# Single changes to a nanobody against a Robiginitalea response regulator

The target was a response regulator from Robiginitalea, possibly a single domain of it.

Target sequence: MISPAKPTQDNPPSPPRSILLVDDDEMSLFVNRVVVRRTFPDATVSQLLSAGDALEQLLDPGKTLPDLLIMDVNMPVMDAWDFMEALSGAERDLSGMKLYFLTAEVQPSDQARIEKYDLQDAMRVKPLSEAMLAEMVH

Starting nanobody, numbered sequentially along the chain: QVQLVESGGGLVRPGGSLRLSCAASGSSFRFDLMGWYRQAPGKQRELVARILLNGKPEYADSVKGRFTISRDNAKNAVYLQMNSLKPEDTAVYYCNAVLPRDPDEDYWGQGTQVTVSS

Predicted structure:
């Protein structure tokens, strides 16, 4: 399973150097980039419009993994659950990447899938904020 | 030069209402993103609400259902209607606006105090 954020009490964690944002809504990507750049001004921020493109990139062993991936739950063609199913069969070691999902709300019907993929600590309710990002890197 | 000017803060009893206004002066730009943040003493500044050029709003959980953000694109202004105010809403409220081409270049107002107290 992709490692969700885990708090530490020793030293403050190093800020992420690379962040990938995935959302089919270009305006949401703009807003999220603003917030990410404000919180982590030295990070390289990349953006993709589909979960399928994100999956292709993550499963390519020739490409470097982002330190942090933030993905919208509801996207056309491939949603967050389709994405997690594809990742569960992956051969590539993804343990160095933190993965979070953004949703407008957590539906009761989502609970079984959240449990199936062990995403209890990876779900975040929109809007993305500076405080939320700070929590993600603990 | 662009300046954001907030108004409408003040002292109000719990359950009361206030309306904050923020207008850009000296600006010919339209901002893609405008919003309100707040900072209570000893705490970090936190998002309250933001609104895109197309009028799509987003709210922090703590204010959903009580606060309403809106914008007037012709005036380059953003407003925050705050209803059912609680003591925990006490903070300095800051207006924020972001330019369309550069998310690193944004503007902040000087802040307006909102105090919710008996």
């Amino acid at each position: 399973m992709i490692s969700p954020a885990k708090p530490t009490q020793d030293n403050p964690p190093s800020p992420p150097r690379s962040i990938l944002l995935v959302d089919d809504d270009e305006m949401s990507l703009f807003v999220n980039r603003v917030v990410v750049r404000r919180t982590f001004p030295d990070a390289t921020v990349s953006q993709l419009l589909s979960a399928g493109d994100a999956l292709e990139q993550l499963l390519d062993p020739g490409k470097t993994l982002p330190d942090l991936l933030i993905m919208d739950v509801n996207m056309p063609v491939m949603d967050a659950w389709d994405f997690m199913e594809a990742l569960s069969g992956a051969e590539r070691d993804l343990s160095g990447m933190k993965l979070y999902f953004l949703t407008a709300e957590v539906q009761p019907s989502d609970q079984a899938r959240i449990e199936k993929y062990d995403l209890q600590d990876a779900m975040r309710v929109k809007p993305l904020s500076e405080a939320m990002l700070a929590e993600m890197v603990h | 030069q662009v300046q954001l000017v907030e108004s409408g803060g003040g002292l109000v009893r719990p359950g009361g209402s206030l309306r904050l206004s923020c207008a850009a002066s000296g600006s010919s730009f339209r901002f893609d993103l405008m919003g309100w943040y707040r900072q209570a003493p000893g705490k970090q500044r936190e998002l309250v609400a933001r609104i895109l050029l197309n009028g799509k709003p987003e709210y922090a959980d703590s204010v959903k259902g009580r606060f309403t953000i809106s914008r007037d694109n012709a005036k380059n202004a953003v407003y925050l209607q705050m209803n059912s105010l609680k003591p925990e809403d006490t903070a300095v409220y800051y207006c924020n606006a972001v330019l369309p081409r550069d998310p690193d270049e944004d503007y902040w107002g000087q802040g307006t105090q909102v105090t919710v107290s008996s």

All structures and binding outcomes here were computed, with no experimental measurements behind them.

## Leucine in place of Pro103

The mutant with leucine in place of Pro103 was predicted to be a far weaker binder than the starting design, which served as the reference. In CDR3, the proline had rested against target Val34. The mutant could not be placed reliably on the target, so the cause was uncertain, though proline's rigid ring may have helped shape the loop.

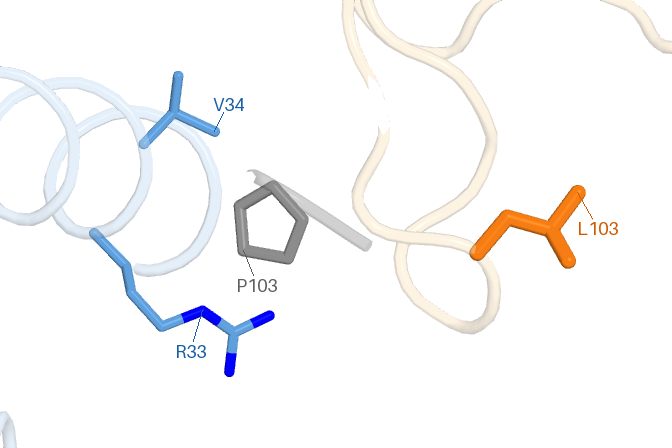
Leucine (orange) in place of Pro103 (gray), laid onto the reference pose beside target Arg33 and Val34 (blue). Throughout, dashed lines are the polar contacts of just the one model drawn; the text goes by what most predictions agree on, which may be fewer bonds.

## Tyrosine in place of Arg50

Tyrosine in place of Arg50 was logged as likely to bind far more loosely than the reference. This CDR2 arginine had lain against target Val31 and hydrogen-bonded to the backbone of target Leu128. No dependable pose emerged for the mutant. A stiff aromatic ring probably could not reproduce the reach and bonding geometry of arginine.

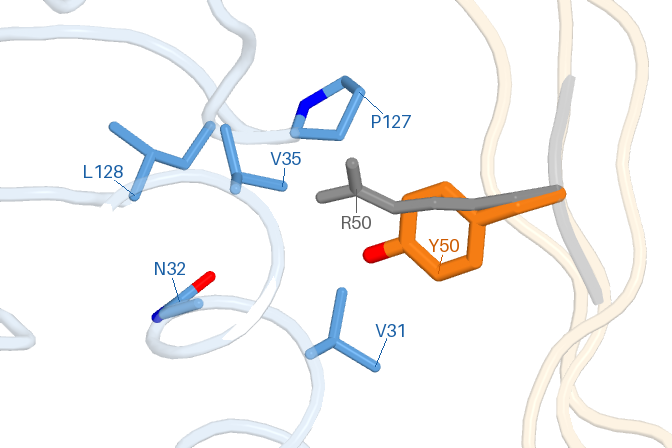
Tyrosine in place of Arg50, laid onto the reference pose near target Val31, Pro127 and Leu128.

## Glutamate in place of Asp32

Glutamate in place of Asp32 amounted to a predicted improvement and became the reference. The CDR1 aspartate had contacted target Phe30, whereas glutamate reached Met27 as well. Binder Val98 also gained contact with target Phe30. With the charge unchanged, the benefit plausibly came from the extra methylene covering more of this nonpolar patch on the target helix.

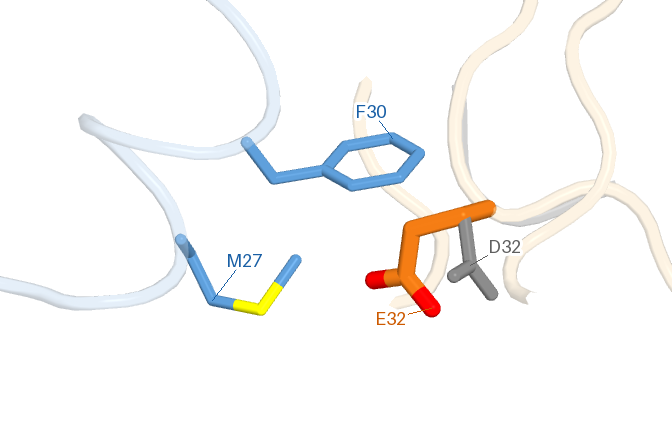
Glutamate in place of Asp32, with target Met27 and Phe30.

## Isoleucine in place of Glu58

Carrying isoleucine in place of Glu58, the binder was predicted to underperform the reference by a wide margin. The CDR2 glutamate had leaned on Pro127 in a target loop. Although a nonpolar side chain might seem suited to proline, the mutant had no trustworthy pose, leaving no contacts to explain the loss.

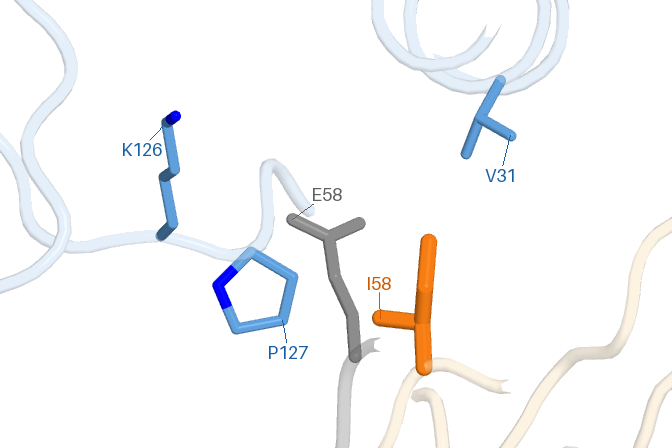
Isoleucine in place of Glu58, with target Val31, Lys126 and Pro127.

## Arginine in place of Pro100

Computed binding strength with arginine in place of Pro100 was higher than for the reference. The CDR3 proline had only grazed target Phe30, while arginine lay against both Met27 and Phe30. Binder Asp104 also gained a salt bridge to target Arg33. Arginine formed no salt bridge itself, which suggested that its long side chain served as a packing surface. The change joined Glu32 in the reference.

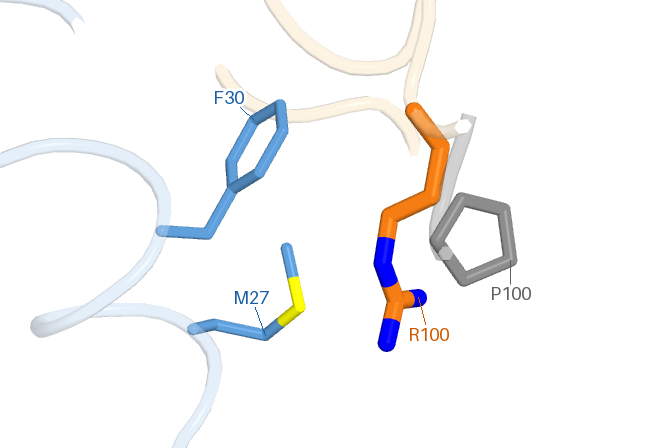
Arginine in place of Pro100, with target Met27 and Phe30.

## Asparagine in place of Asp106

Set against the reference, the mutant with asparagine in place of Asp106 was expected to bind much more weakly. The salt bridge from this CDR3 position to target Arg38 became a hydrogen bond, and binder Asp104 lost its bridge to target Arg33. Since asparagine is close to aspartate in size and shape, the missing negative charge was the likely cause.

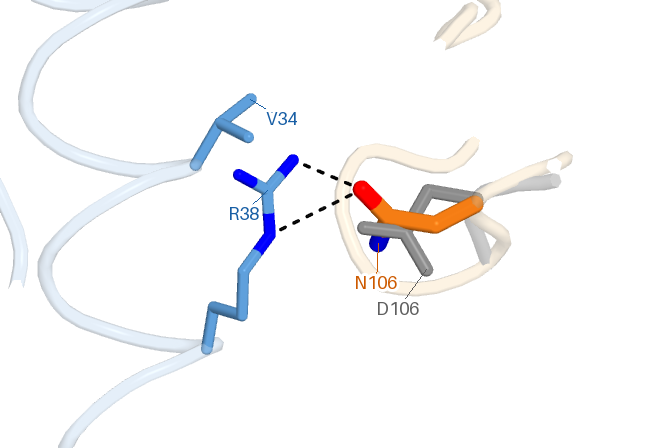
Asparagine in place of Asp106, with target Val34 and Arg38.

## Alanine in place of Asn96

The mutant with alanine in place of Asn96 was modelled as a much weaker binder than the reference. At the base of CDR3, asparagine had hydrogen-bonded to target Arg38, which alanine's methyl group cannot do. The mutant found no convincing placement, consistent with that bond helping to anchor the interface.

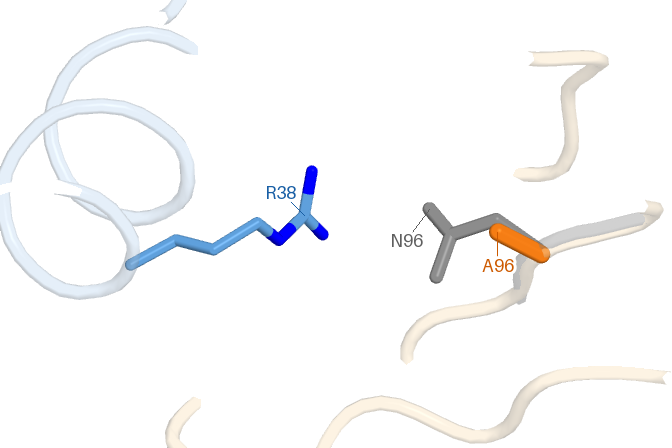
Alanine in place of Asn96, laid onto the reference pose beside target Arg38.

## Tyrosine in place of Asp106

The entry for tyrosine in place of Asp106 was a prediction of far looser binding than the reference. Aspartate's salt bridge to target Arg38 was no longer possible, and the pose was uncertain. As with asparagine, loss of the charge probably mattered, and the bulky ring may have added crowding.

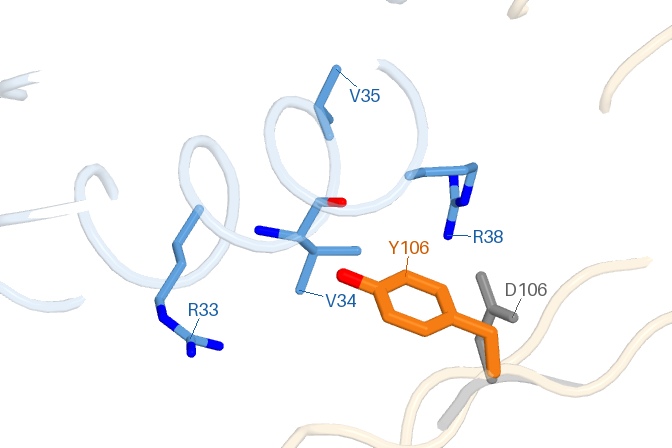
Tyrosine in place of Asp106, laid onto the reference pose near target Arg33, Val34, Val35 and Arg38.

## Isoleucine in place of Arg100

Isoleucine in place of Arg100 was a large predicted setback relative to the reference. Where the CDR3 arginine had covered target Met27 and Phe30, isoleucine only brushed Phe30, much as the original proline had. Nonpolar character alone was apparently insufficient, and the position seemed to need a side chain long enough to reach the patch.

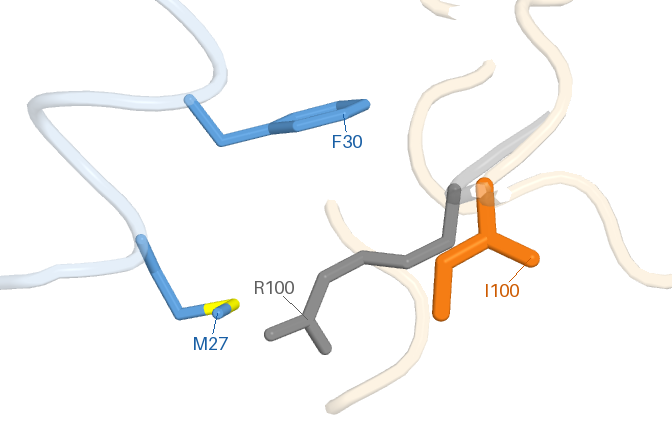
Isoleucine in place of Arg100, with target Met27 and Phe30.

## Tryptophan in place of Glu58

The binder carrying tryptophan in place of Glu58 fell far short of the reference in modelled binding. Tryptophan kept the CDR2 contact with target Pro127, but packing shifted elsewhere. Binder Leu33 traded target Val31 for Val34, binder Tyr37 packed against target Arg38 instead of Glu130, and binder Pro103 picked up target Arg33. Binder Arg50 also lost its contact with target Val31. The large ring may have nudged the binder off that valine, at a cost the new contacts did not repay.

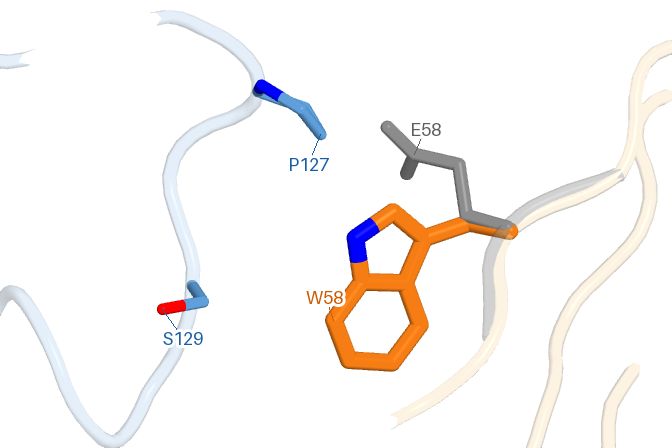
Tryptophan in place of Glu58, with the reference binder laid onto the new pose near target Pro127 and Ser129.

## Glutamate in place of Asp104

With glutamate in place of Asp104, predicted binding strength rose above that of the reference. The longer CDR3 side chain kept the salt bridges to target Arg33 and Arg37 and added packing against Phe30, Arg33 and Val34. Target Phe30 also gained contact with binder Leu33 while losing it with binder Pro103. The extra methylene seemingly let the acid lie along the helix without giving up its charged partners. This mutant became the reference, retaining Glu32 and Arg100.

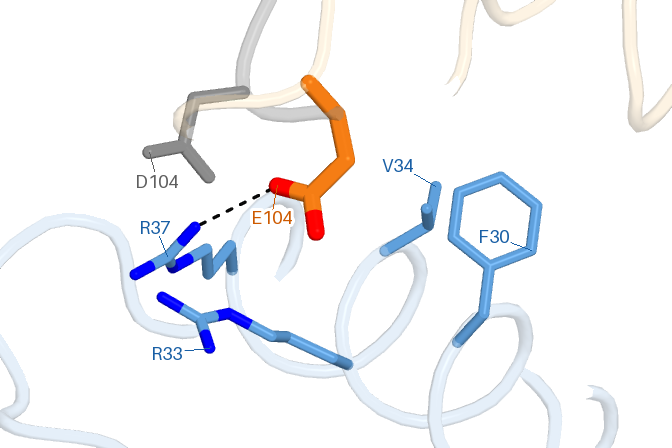
Glutamate in place of Asp104, with target Phe30, Arg33, Val34 and Arg37.

## Isoleucine in place of Glu32

Compared with the reference, the mutant with isoleucine in place of Glu32 was computed to bind far more weakly. The CDR1 glutamate had spanned target Met27 and Phe30, and the mutant gave no reliable binding arrangement. Taken with the aspartate result, this hinted that a longer, unbranched side chain suited the site, although a role for charge could not be excluded.

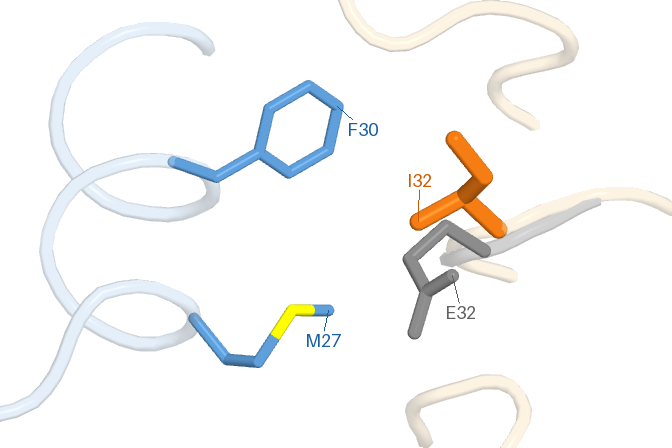
Isoleucine in place of Glu32, with target Met27 and Phe30.

## Aspartate in place of Arg50

Aspartate in place of Arg50 gave a far weaker predicted binder than the reference. The nanobody adopted a different pose, in which this CDR2 position left target Val31 and the Leu128 backbone and formed salt bridges with target Arg33 and Arg37. Those bridges evidently did not compensate. Like the tyrosine mutant, this one suggested that arginine helped hold the original orientation.

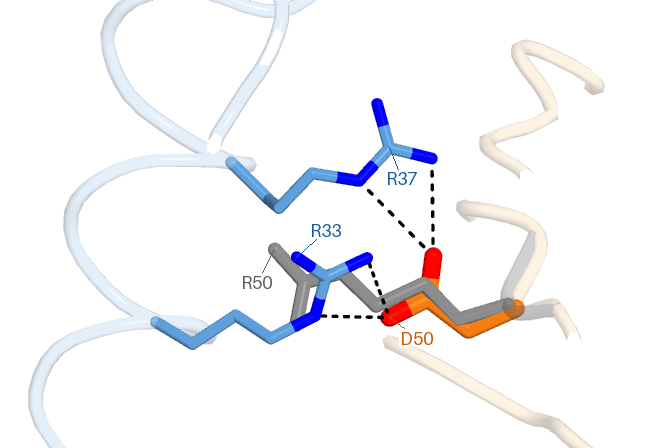
Aspartate in place of Arg50, with the reference binder laid onto the new pose near target Arg33 and Arg37.

## Leucine in place of Val98

Leucine in place of Val98 went down as a mutant expected to bind much more loosely than the reference. Either side chain at this CDR3 position touched target Phe30 and Val34. However, binder Leu33 lost target Phe30, and framework Tyr37 lost its hydrogen bond and packing with target Glu130. The larger leucine may have acted as a wedge in a space that valine already filled.

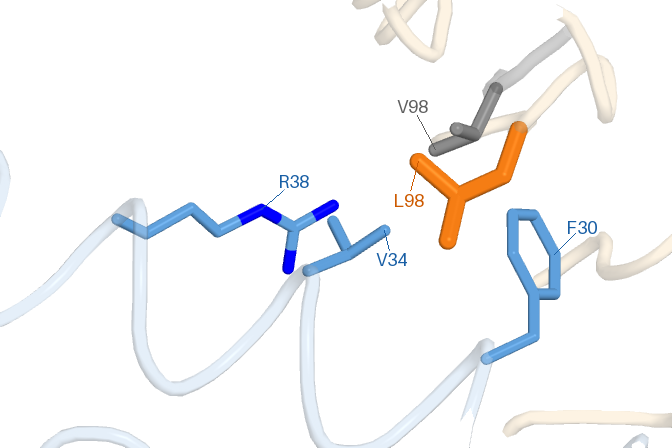
Leucine in place of Val98, with target Phe30, Val34 and Arg38.

## Histidine in place of Leu33

For histidine in place of Leu33, the prediction was a major setback from the reference. The CDR1 leucine had sat against target Phe30 and Val31, and the mutant's position on the target was left unresolved. A flat, polar imidazole was presumably a poor substitute on so hydrophobic a surface.

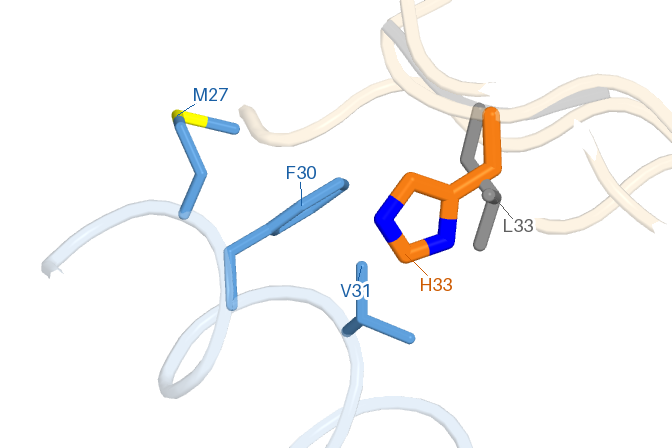
Histidine in place of Leu33, laid onto the reference pose near target Met27, Phe30 and Val31.

## Glutamate in place of Asp106

The binder carrying glutamate in place of Asp106 underperformed the reference in predicted binding. The CDR3 salt bridge to target Arg38 survived, but binder Arg45 now lay close to that same arginine, and binder Tyr37 lost its hydrogen bond and packing with target Glu130. Keeping the charge may explain why the loss was milder than with asparagine or tyrosine, while the added length seemed to disturb the surroundings and bring like charges together.

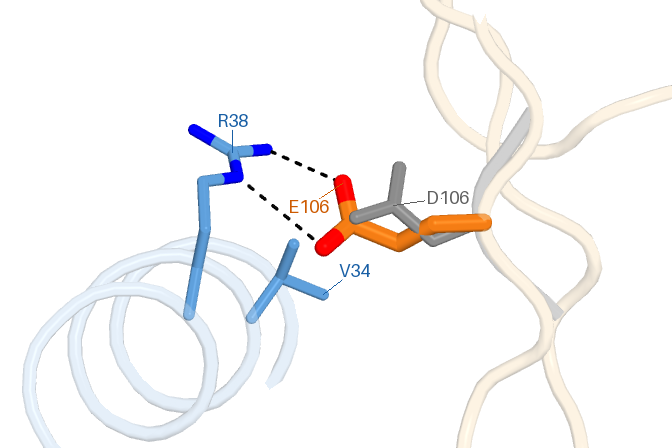
Glutamate in place of Asp106, with target Val34 and Arg38.

## The resulting design

The best design carried glutamate in place of Asp32, arginine in place of Pro100 and glutamate in place of Asp104. It was predicted to bind far better than the starting nanobody, and its interface was modelled with confidence.

Final sequence: QVQLVESGGGLVRPGGSLRLSCAASGSSFRFELMGWYRQAPGKQRELVARILLNGKPEYADSVKGRFTISRDNAKNAVYLQMNSLKPEDTAVYYCNAVLRRDPEEDYWGQGTQVTVSS

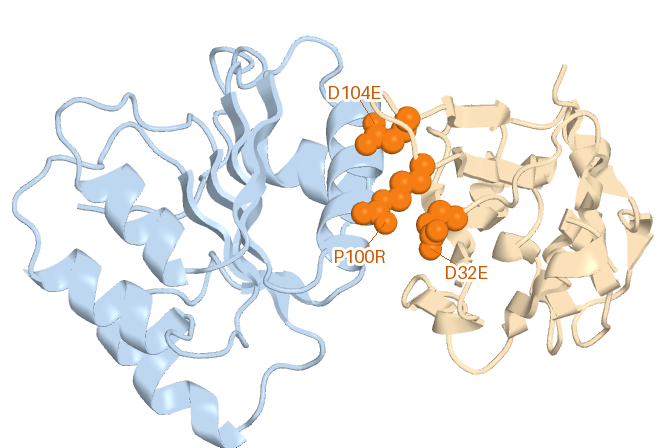
The whole final complex, with the target in pale blue, the binder in pale orange, and binder Glu32, Arg100 and Glu104 as orange spheres.

## What the predictions favored

The predictions favored broad coverage of the target's helical patch of Met27, Phe30, Val31 and Val34. On the binder, this meant nonpolar Leu33 and compact Val98, together with long, flexible side chains at positions 32, 100 and 104. All of these touched target Phe30 in the final model, where Arg100 no longer packed against target Met27.

The target's arginines were best met by acids of suitable length: glutamate at binder position 104 for Arg33 and Arg37, and the shorter aspartate at 106 for Arg38, supported by a hydrogen bond from binder Asn96. At the target loop, the models preferred keeping binder Arg50 on the Leu128 backbone and binder Glu58 against Pro127. Binder Leu52 and framework Tyr37, Leu47 and Trp108 also lined the interface, but were never varied.

The changes to avoid in the binder, according to the predictions, were neutralizing or lengthening Asp106, removing the amide of Asn96, enlarging Val98 and putting histidine at 33. Isoleucine at 32, 58 or 100, tryptophan at 58, leucine at 103, and tyrosine or aspartate at 50 were also disfavored. Added hydrophobicity did not help in these mutants, and the predicted gains came from longer charged side chains that also packed against the target.